# Nanobody Mutations at a Helical Site on CsgA

The target is CsgA, a sigma-G-dependent sporulation-specific acid-soluble spore protein from Virgibacillus. Its binding site mixes nonpolar side chains with carboxylates, mostly on helices, so a binder must cover greasy surface without burying unpaired charges. No binder described here has been made or assayed; all structures and binding effects are computed.

Target sequence: MKVDGVKTIKHTLLYLRESLANYTKDELGLAIYQKIETQNYKTEEEFVQNLDAKEVDYLDSLLKEEINYANSAKDTIRTHQLNEIYELLF

Starting nanobody: QVQLQESGGGSVQAGGSLTLSCAASGYTSSLSRSGWFRQAPGKENEGVAAISKISIRPTYADSVKGRFTISRDNAKDTVYLRMNSLKPEDTAIYYCASAERRAEYRGDYQYWGQGTQVTVSS

A model of the two together, with the target as the first chain:
């Protein structure tokens, strides 16, 4: 269900958080996960602007894999939501 | 519609420095990624450096890492390429390019400048 229409910023970060939950053993994965959990970002742009260079690189690799997986599973909603952040990294 | 204008090219001796500028005009608020490409005689067009409006991580071709620095001034809609320790192999026409979304490859870039010549003599 979308609270603010077709797409919301809250839903995009929740999809990312679900992916990151499997990567919290990694220092960078945990750091990004904790940013989503503890910060109240208004936009995906604001979230990305608060990542350092190592976090951006880590997230880029993670999202490339997770988007490929979601796409191959025909999960079109997850594919689109994750891609919203992926598009901002580079 | 976006227009890009390069400046700062010229001739320099090996070991010298140049800074290229790329001024963007038009609907620049839609731009997400900007980069520099170059074409040397007899060679294919290659990516040199790129930077995103949102993400702070610049990218560089291996051949220029440590020597070239890309930066942007969002207030002026201008992207810079500072080139230090220039080599004759850096001789090329340098092109500024921009895209409205994520861009990894030459084909992802939608807007291109006319190019500026950089010549490095030994």
């Amino acid at each position: 269900m979308k609270v603010d229409g077709v797409k919301t910023i809250k839903h995009t970060l929740l999809y990312l958080r679900e992916s990151l939950a499997n990567y919290t053993k990694d220092e960078l994965g945990l750091a990004i996960y904790q940013k989503i959990e503890t910060q109240n970002y208004k936009t995906e742009e604001e979230f990305v602007q608060n990542l350092d260079a190592k976090e951006v690189d880590y997230l880029d690799s993670l999202l490339k894999e997770e988007i490929n997986y979601a796409n191959s599973a025909k999960d079109t909603i997850r594919t689109h939501q994750l891609n919203e952040i992926y598009e901002l990294l580079f | 519609q976006v227009q890009l204008q390069e400046s700062g090219g010229g001739s320099v001796q090996a070991g010298g420095s140049l800074t290229l500028s790329c001024a963007a005009s038009g609907y620049t608020s839609s731009l997400s990624r900007s980069g520099w490409f170059r074409q040397a005689p007899g060679k294919e067009n290659e990516g040199v450096a790129a930077i995103s409006k949102i993400s702070i991580r610049p990218t560089y071709a291996d051949s220029v890492k440590g020597r070239f620095t890309i930066s942007r001034d969002n207030a002026k809609d201008t992207v810079y390429l500072r080139m230090n320790s220039l080599k004759p192999e850096d001789t090329a026409i340098y092109y500024c390019a921009s895209a409205e979304r994520r861009a990894e490859y030459r084909g992802d870039y939608q807007y291109w400048g006319q190019g500026t010549q950089v010549t490095v003599s030994s």

Numbering is sequential along each chain, rather than by an antibody scheme. Every mutation is in the binder, and each trial is compared with the parent, the best design at that point.

At the start, binder Ile54, Ser55 and Arg57 in CDR2 lie along the target's helices, while Arg102 in CDR3 reaches target Asp60, Tyr86 and Glu87. Target Phe90, in a loop at the end of the sequence, meets all three CDRs.

## The CDR2 and CDR3 contacts

If we introduce Ile54→Val, the prediction for trial 1 is looser binding. Ile54 packs against target Glu45 and Val48, and valine offers one carbon fewer. The variant cannot be placed reliably on the target, so poorer packing is only a possible explanation.

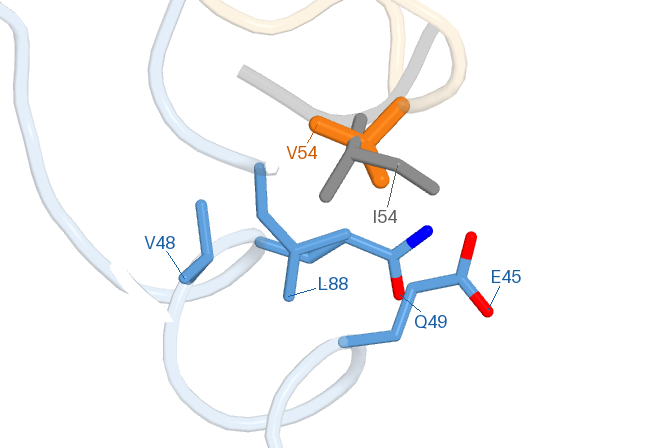
Ile54→Val beside target Glu45, Val48 and Leu88, with the old side chain gray, the new one orange and target residues blue. In every panel, a dashed line is a polar contact in that particular model; only those that persist from model to model count as bonds in the text.

Computationally, the binder carrying Ser32→Val, Ser55→Gly and Arg57→Tyr (trial 2) binds unfavorably compared with the parent. Ser32 in CDR1 only grazes target Glu87, but Ser55 hydrogen-bonds to the backbone of target Leu89, and Arg57 forms a salt bridge with target Asp57. Glycine lacks the hydroxyl and tyrosine the charge. Either loss could matter, although the new contacts are unresolved.

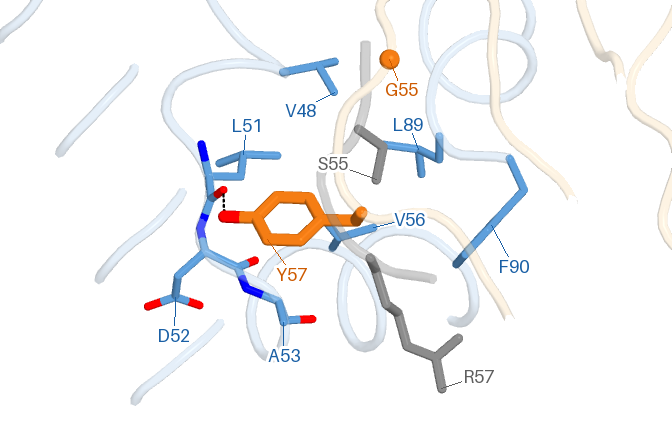
Arg57→Tyr and Ser55→Gly near target Ala53, Val56, Leu89 and Phe90.

Predicted binding by the Ile54→Glu, Arg101→Lys and Ala103→Tyr variant (trial 3) trails the parent's by a wide margin. No dependable pose emerges. Glutamate may be repelled by target Glu45, and tyrosine may disturb the backbone hydrogen bond between Ala103 and target Phe90. Arg101 in CDR3 has only marginal contact with target Glu87, and lysine keeps its charge.

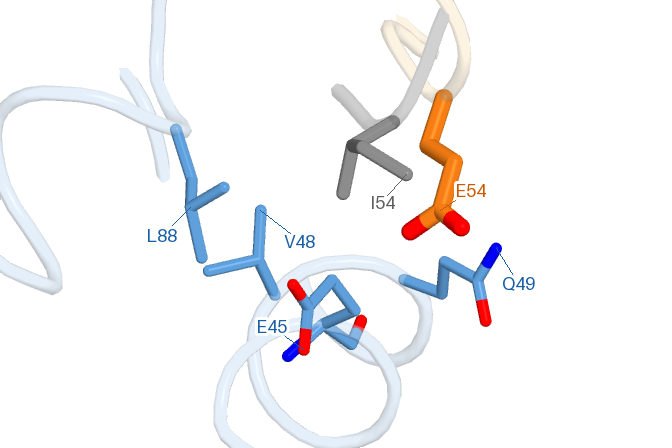
Ile54→Glu, overlaid on the parent's pose, near target Glu45 and Val48.

For Ile56→Val, Thr59→Val and Arg101→Phe (trial 4), the computed result is much poorer binding. In CDR2, Ile56 has no steady target contact, whereas Thr59 rests against target Phe90. The mutations remove a hydroxyl there and a positive charge near target Glu87, but the complex is too uncertain to single out a cause.

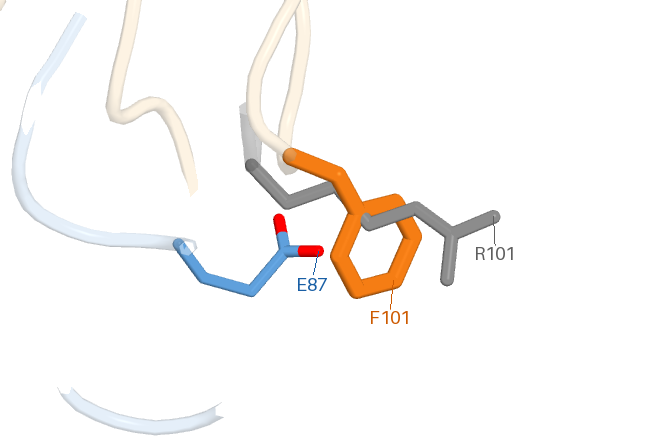
Arg101→Phe beside target Glu87.

Carrying Ile54→Val, Thr59→Met and Arg102→Leu (trial 5), the binder is predicted to attach less firmly. Arg102 forms a salt bridge with target Asp60, hydrogen-bonds to target Tyr86 and Glu87, and packs against both and Phe90. Leucine cannot supply the side chain's polar bonds. However, the pose is unresolved, and Val54 alone already lowers predicted binding.

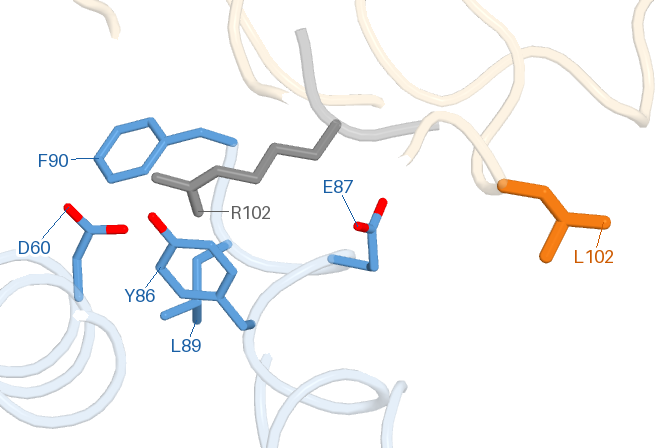
Arg102→Leu, overlaid on the parent's pose, among target Asp60, Tyr86, Glu87 and Phe90.

Combining Ile54→Asn, Ile56→Phe and Arg57→Val (trial 6) is expected to lower affinity. Asparagine brings a polar amide to the contact with target Val48, while valine is shorter than Arg57 and cannot pair with target Asp57. Both are plausible costs, though no reliable model confirms them.

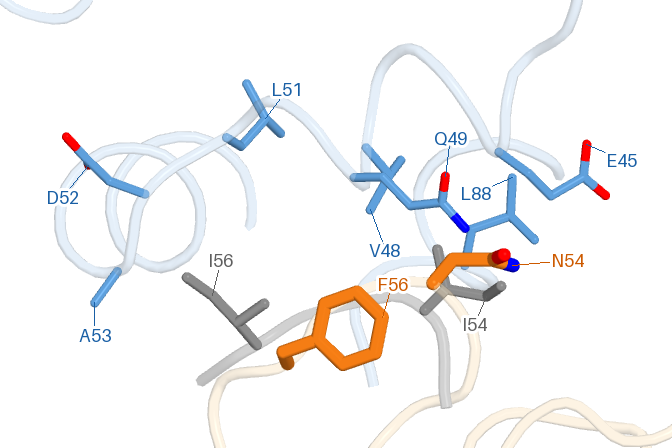
Ile54→Asn and Ile56→Phe near target Glu45, Val48, Leu51 and Ala53.

If we introduce Ala103→Phe (trial 7), predicted binding becomes much looser, with no clear pose. Ala103 meets target Phe90 backbone to backbone, and such a close approach may leave little room for a ring. Crowding would also fit the tyrosine variant in trial 3.

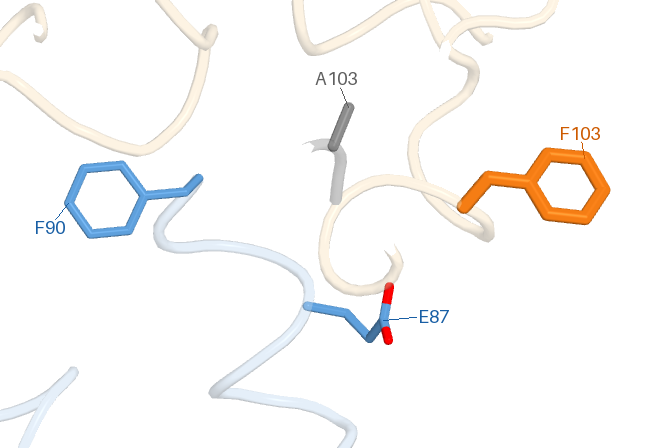
Ala103→Phe, overlaid on the parent's pose, near target Glu87 and Phe90.

## Around binder positions 52 to 55

Computationally, the binder carrying Lys53→Arg and Ile54→Val (trial 8) compares unfavorably with the parent, still the starting design. Lys53 in CDR2 has no steady target contact, and the variant's placement is uncertain. Arginine does not offset the predicted cost of Val54 in this setting.

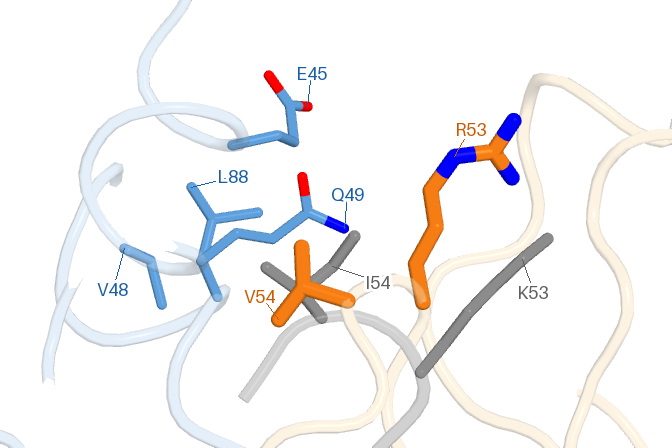
Ile54→Val and Lys53→Arg near target Glu45, Val48 and Leu88.

Predicted binding by the Ser52→Ala, Ile54→Val and Gly107→Glu variant (trial 9) surpasses the parent's, and all three mutations are carried forward. Ser52 only brushes target Leu89 and Phe90, whereas Ala52 packs against Phe90. Val54 keeps target Glu45 and Val48 and adds Leu88. Binder Ser55 gains contact with target Val56, although Ala103 loses its backbone bond to Phe90. Glu107 in CDR3, like the glycine before it, makes no steady contact.

Since Val54 alone is unfavorable, the gain depends on one or both companions. Removing the hydroxyl at position 52 may let CDR2 settle onto the nonpolar surface, but no variant isolates this effect.

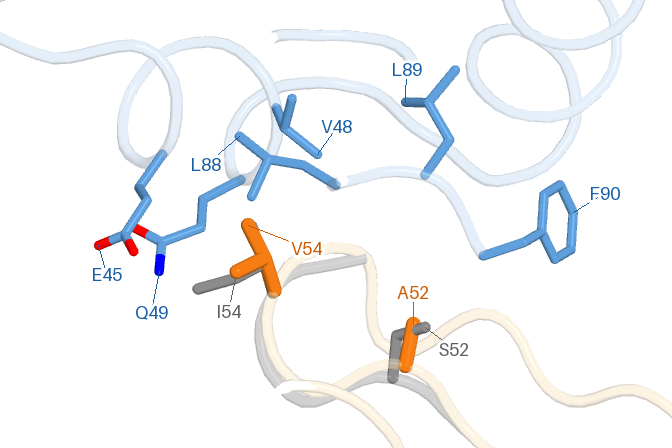
Ile54→Val and Ser52→Ala near target Val48, Leu88, Leu89 and Phe90.

For Arg33→Pro and Val54→Ile (trial 10), the computed result is far poorer binding. Arg33 in CDR1 packs against target Phe90, and proline both shortens that side chain and constrains the backbone. Isoleucine adds bulk where Val54 meets target Val48 and Leu88. The new geometry is unresolved, and this trial cannot separate the two effects.

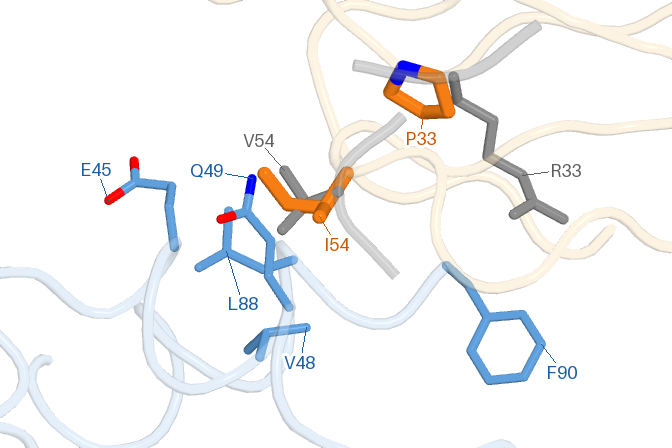
Val54→Ile and Arg33→Pro near target Val48, Leu88 and Phe90.

Carrying Ser55→Asp (trial 11), the binder is predicted to attach far less firmly. Ser55 lies against target Val56 and Leu89 and hydrogen-bonds to the latter's backbone. The variant has no trustworthy pose, but a carboxylate is probably costly to bury here and cannot ordinarily donate a hydrogen bond.

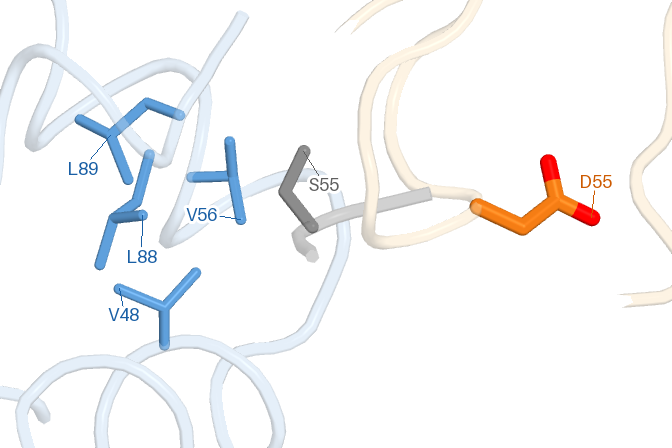
Ser55→Asp, overlaid on the parent's pose, near target Val56, Leu88 and Leu89.

Combining Arg33→Leu, Ser55→His and Arg101→Trp (trial 12) is expected to lower affinity sharply. Two positive charges disappear beside an acidic site, one at target Phe90 and one near target Glu87, and a ring replaces the small Ser55. With the variant's contacts undetermined, any of these could contribute.

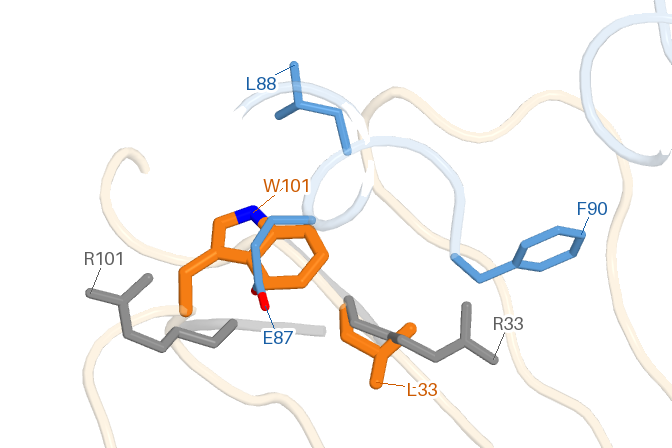
Arg101→Trp and Arg33→Leu, overlaid on the parent's pose, near target Glu87, Leu88 and Phe90.

If we introduce Lys53→Arg and Tyr105→Ser (trial 13), the prediction is tighter binding, and both mutations enter the parent. Unlike the lysine, Arg53 forms a salt bridge with target Glu45, perhaps through the greater reach of its guanidinium group. Position 105 in CDR3 has no steady contact before or after. The bridge is the visible gain, but Ser105 may contribute, and trial 8 shows that Arg53 does not guarantee an improvement.

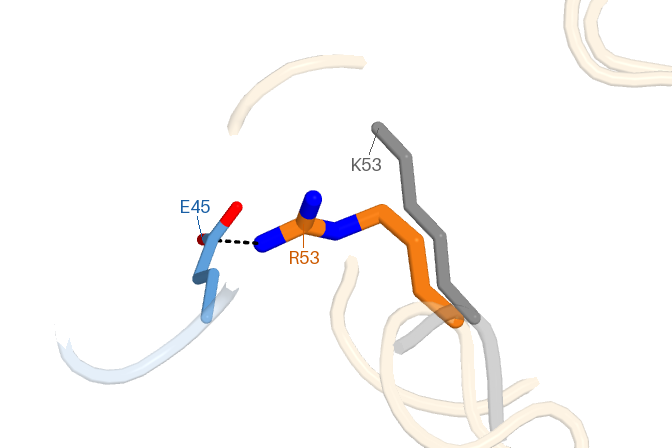
Lys53→Arg beside target Glu45.

Computationally, the binder carrying Val54→Ile (trial 14) binds far less favorably than the parent. Both residues pack against target Glu45, Val48 and Leu88, so the contacts do not explain the difference. The preference of trial 1 is reversed, suggesting that the best size here depends on the other mutations present.

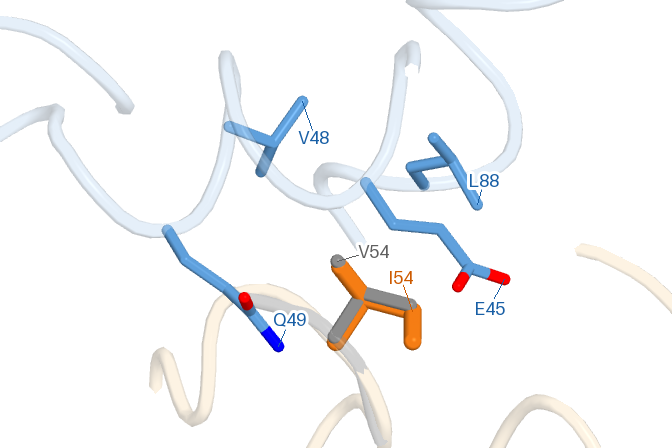
Val54→Ile among target Glu45, Val48 and Leu88.

## The surface around target Phe90 and Val56

Predicted binding by the Ser55→Ala, Arg57→Ile and Arg102→Tyr variant (trial 15) falls far behind the parent's. The replacements cannot form the salt bridges to target Asp57 and Asp60, and alanine lacks the serine hydroxyl. Lost polar pairing is a reasonable inference, although the complex is not reliably modelled.

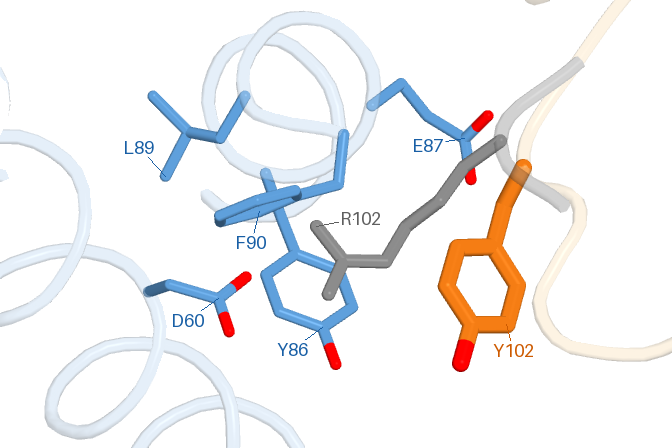
Arg102→Tyr, overlaid on the parent's pose, among target Asp60, Tyr86, Glu87 and Phe90.

For Arg33→Pro alone (trial 16), the computed result is much poorer binding, again without a settled pose. Like Val54→Ile, this half of trial 10 is therefore sufficient for a large predicted loss. The cause could be lost packing on target Phe90, a distorted CDR1, or both.

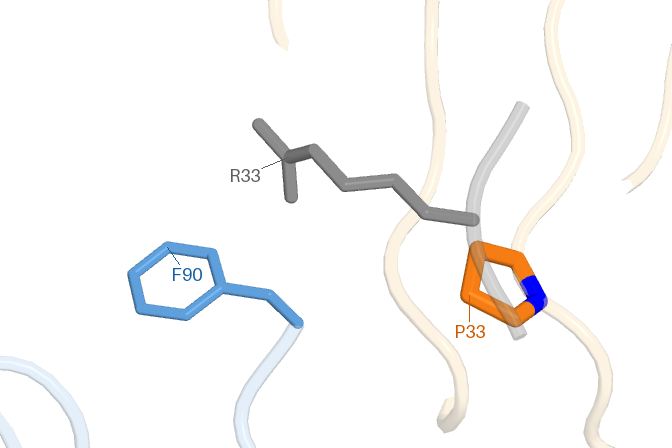
Arg33→Pro beside target Phe90.

Carrying Ile56→Gly (trial 17), the binder is predicted to attach more firmly, and the mutation is retained. Neither residue steadily touches the target, so direct contacts offer no explanation. Glycine permits backbone angles that isoleucine disfavors and may ease the CDR2 turn between Ser55 and Arg57.

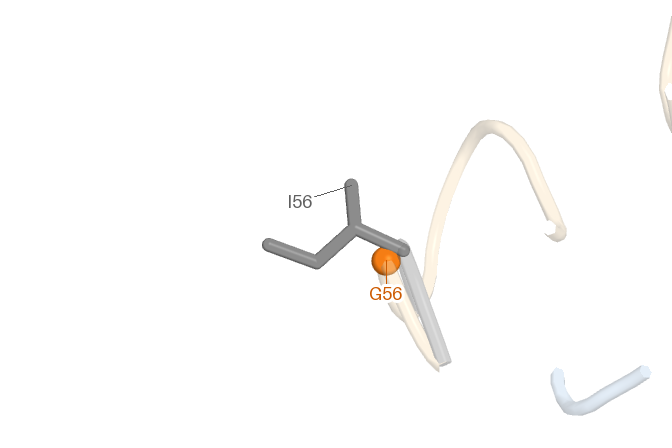
Ile56→Gly, with no target residue close enough to be drawn.

Combining Ser55→Ala and Arg57→Leu (trial 18) is expected to lower affinity greatly. Ala55 still packs against target Val56 and Leu89, but the hydrogen bond to Leu89 gives way to a backbone-to-backbone bond with target Leu88. Leu57 retains target Val56 and Phe90, while losing target Ala53 and the salt bridge to Asp57. Much of the packing survives, which suggests that the polar interactions matter, though their shares are unknown.

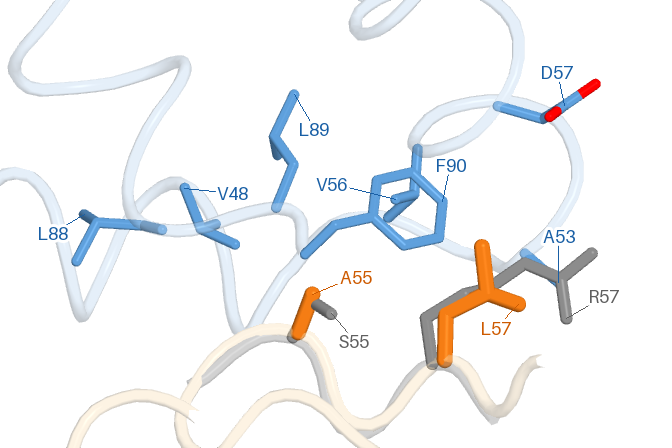
Arg57→Leu and Ser55→Ala near target Val56, Asp57, Leu88, Leu89 and Phe90.

If we introduce Arg53→Tyr, Ser55→Trp and Ala103→Tyr (trial 19), predicted binding becomes far looser. Tyrosine cannot keep the salt bridge to target Glu45, and large rings replace small residues beside target Leu89 and Phe90. Lost charge and crowding are both plausible, but no firm pose distinguishes them.

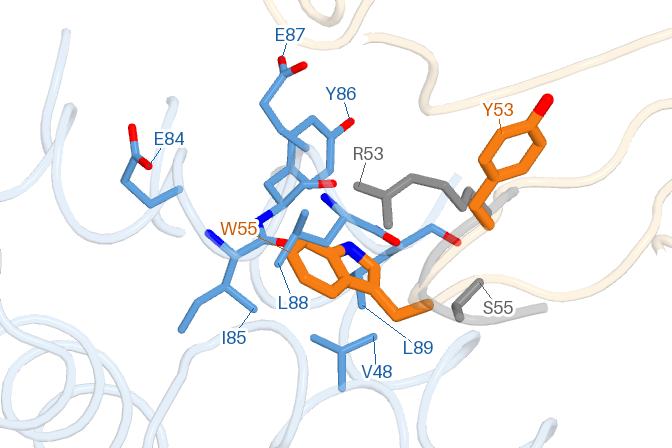
Ser55→Trp and Arg53→Tyr, overlaid on the parent's pose, near target Val48, Leu88 and Leu89.

## What the site favors

The best design comes from trial 17 and carries Ser52→Ala, Lys53→Arg, Ile54→Val, Ile56→Gly, Tyr105→Ser and Gly107→Glu. Its interface is modelled with confidence, and its predicted binding is far better than that of the starting nanobody.

Final nanobody: QVQLQESGGGSVQAGGSLTLSCAASGYTSSLSRSGWFRQAPGKENEGVAAIARVSGRPTYADSVKGRFTISRDNAKDTVYLRMNSLKPEDTAIYYCASAERRAESREDYQYWGQGTQVTVSS

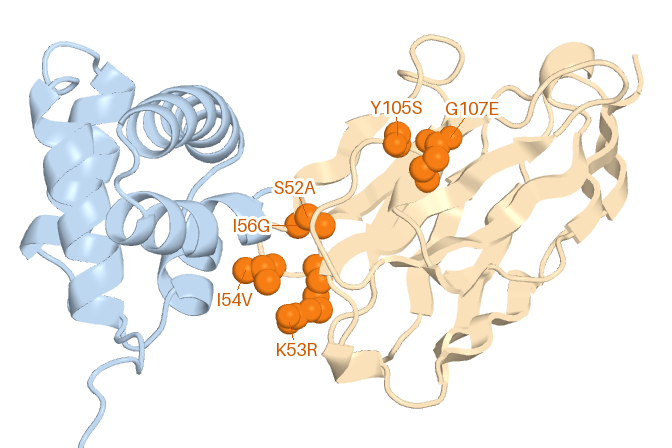
The final complex, with the target pale blue, the binder pale orange and side chains that differ from the start as orange spheres.

The predictions favor arginines facing the target's carboxylates: binder Arg53 with Glu45, Arg57 with Asp57, and Arg102 with Asp60. Arg102 also hydrogen-bonds to target Tyr86 and Glu87. These arginines are varied only alongside other mutations, so their individual worth is inferred. Target Phe90 is enclosed by binder Arg33, Ala52, Arg57, Thr59 and Arg102, with Arg33 also hydrogen-bonding to its backbone in the final model.

At the nonpolar surface, the predictions favor compact binder residues: alanine at 52, valine at 54 against target Val48 and Leu88, and serine at 55 to bond with the backbone of target Leu89. Valine is preferred only in the company of other mutations, and glycine at 56 appears to help indirectly.

The predictions argue against proline at binder position 33, aspartate at 55 and phenylalanine at 103, each costly alone. Less directly, they also argue against other bulky rings at 55 and 103, and against trading the salt-bridging arginines for uncharged side chains.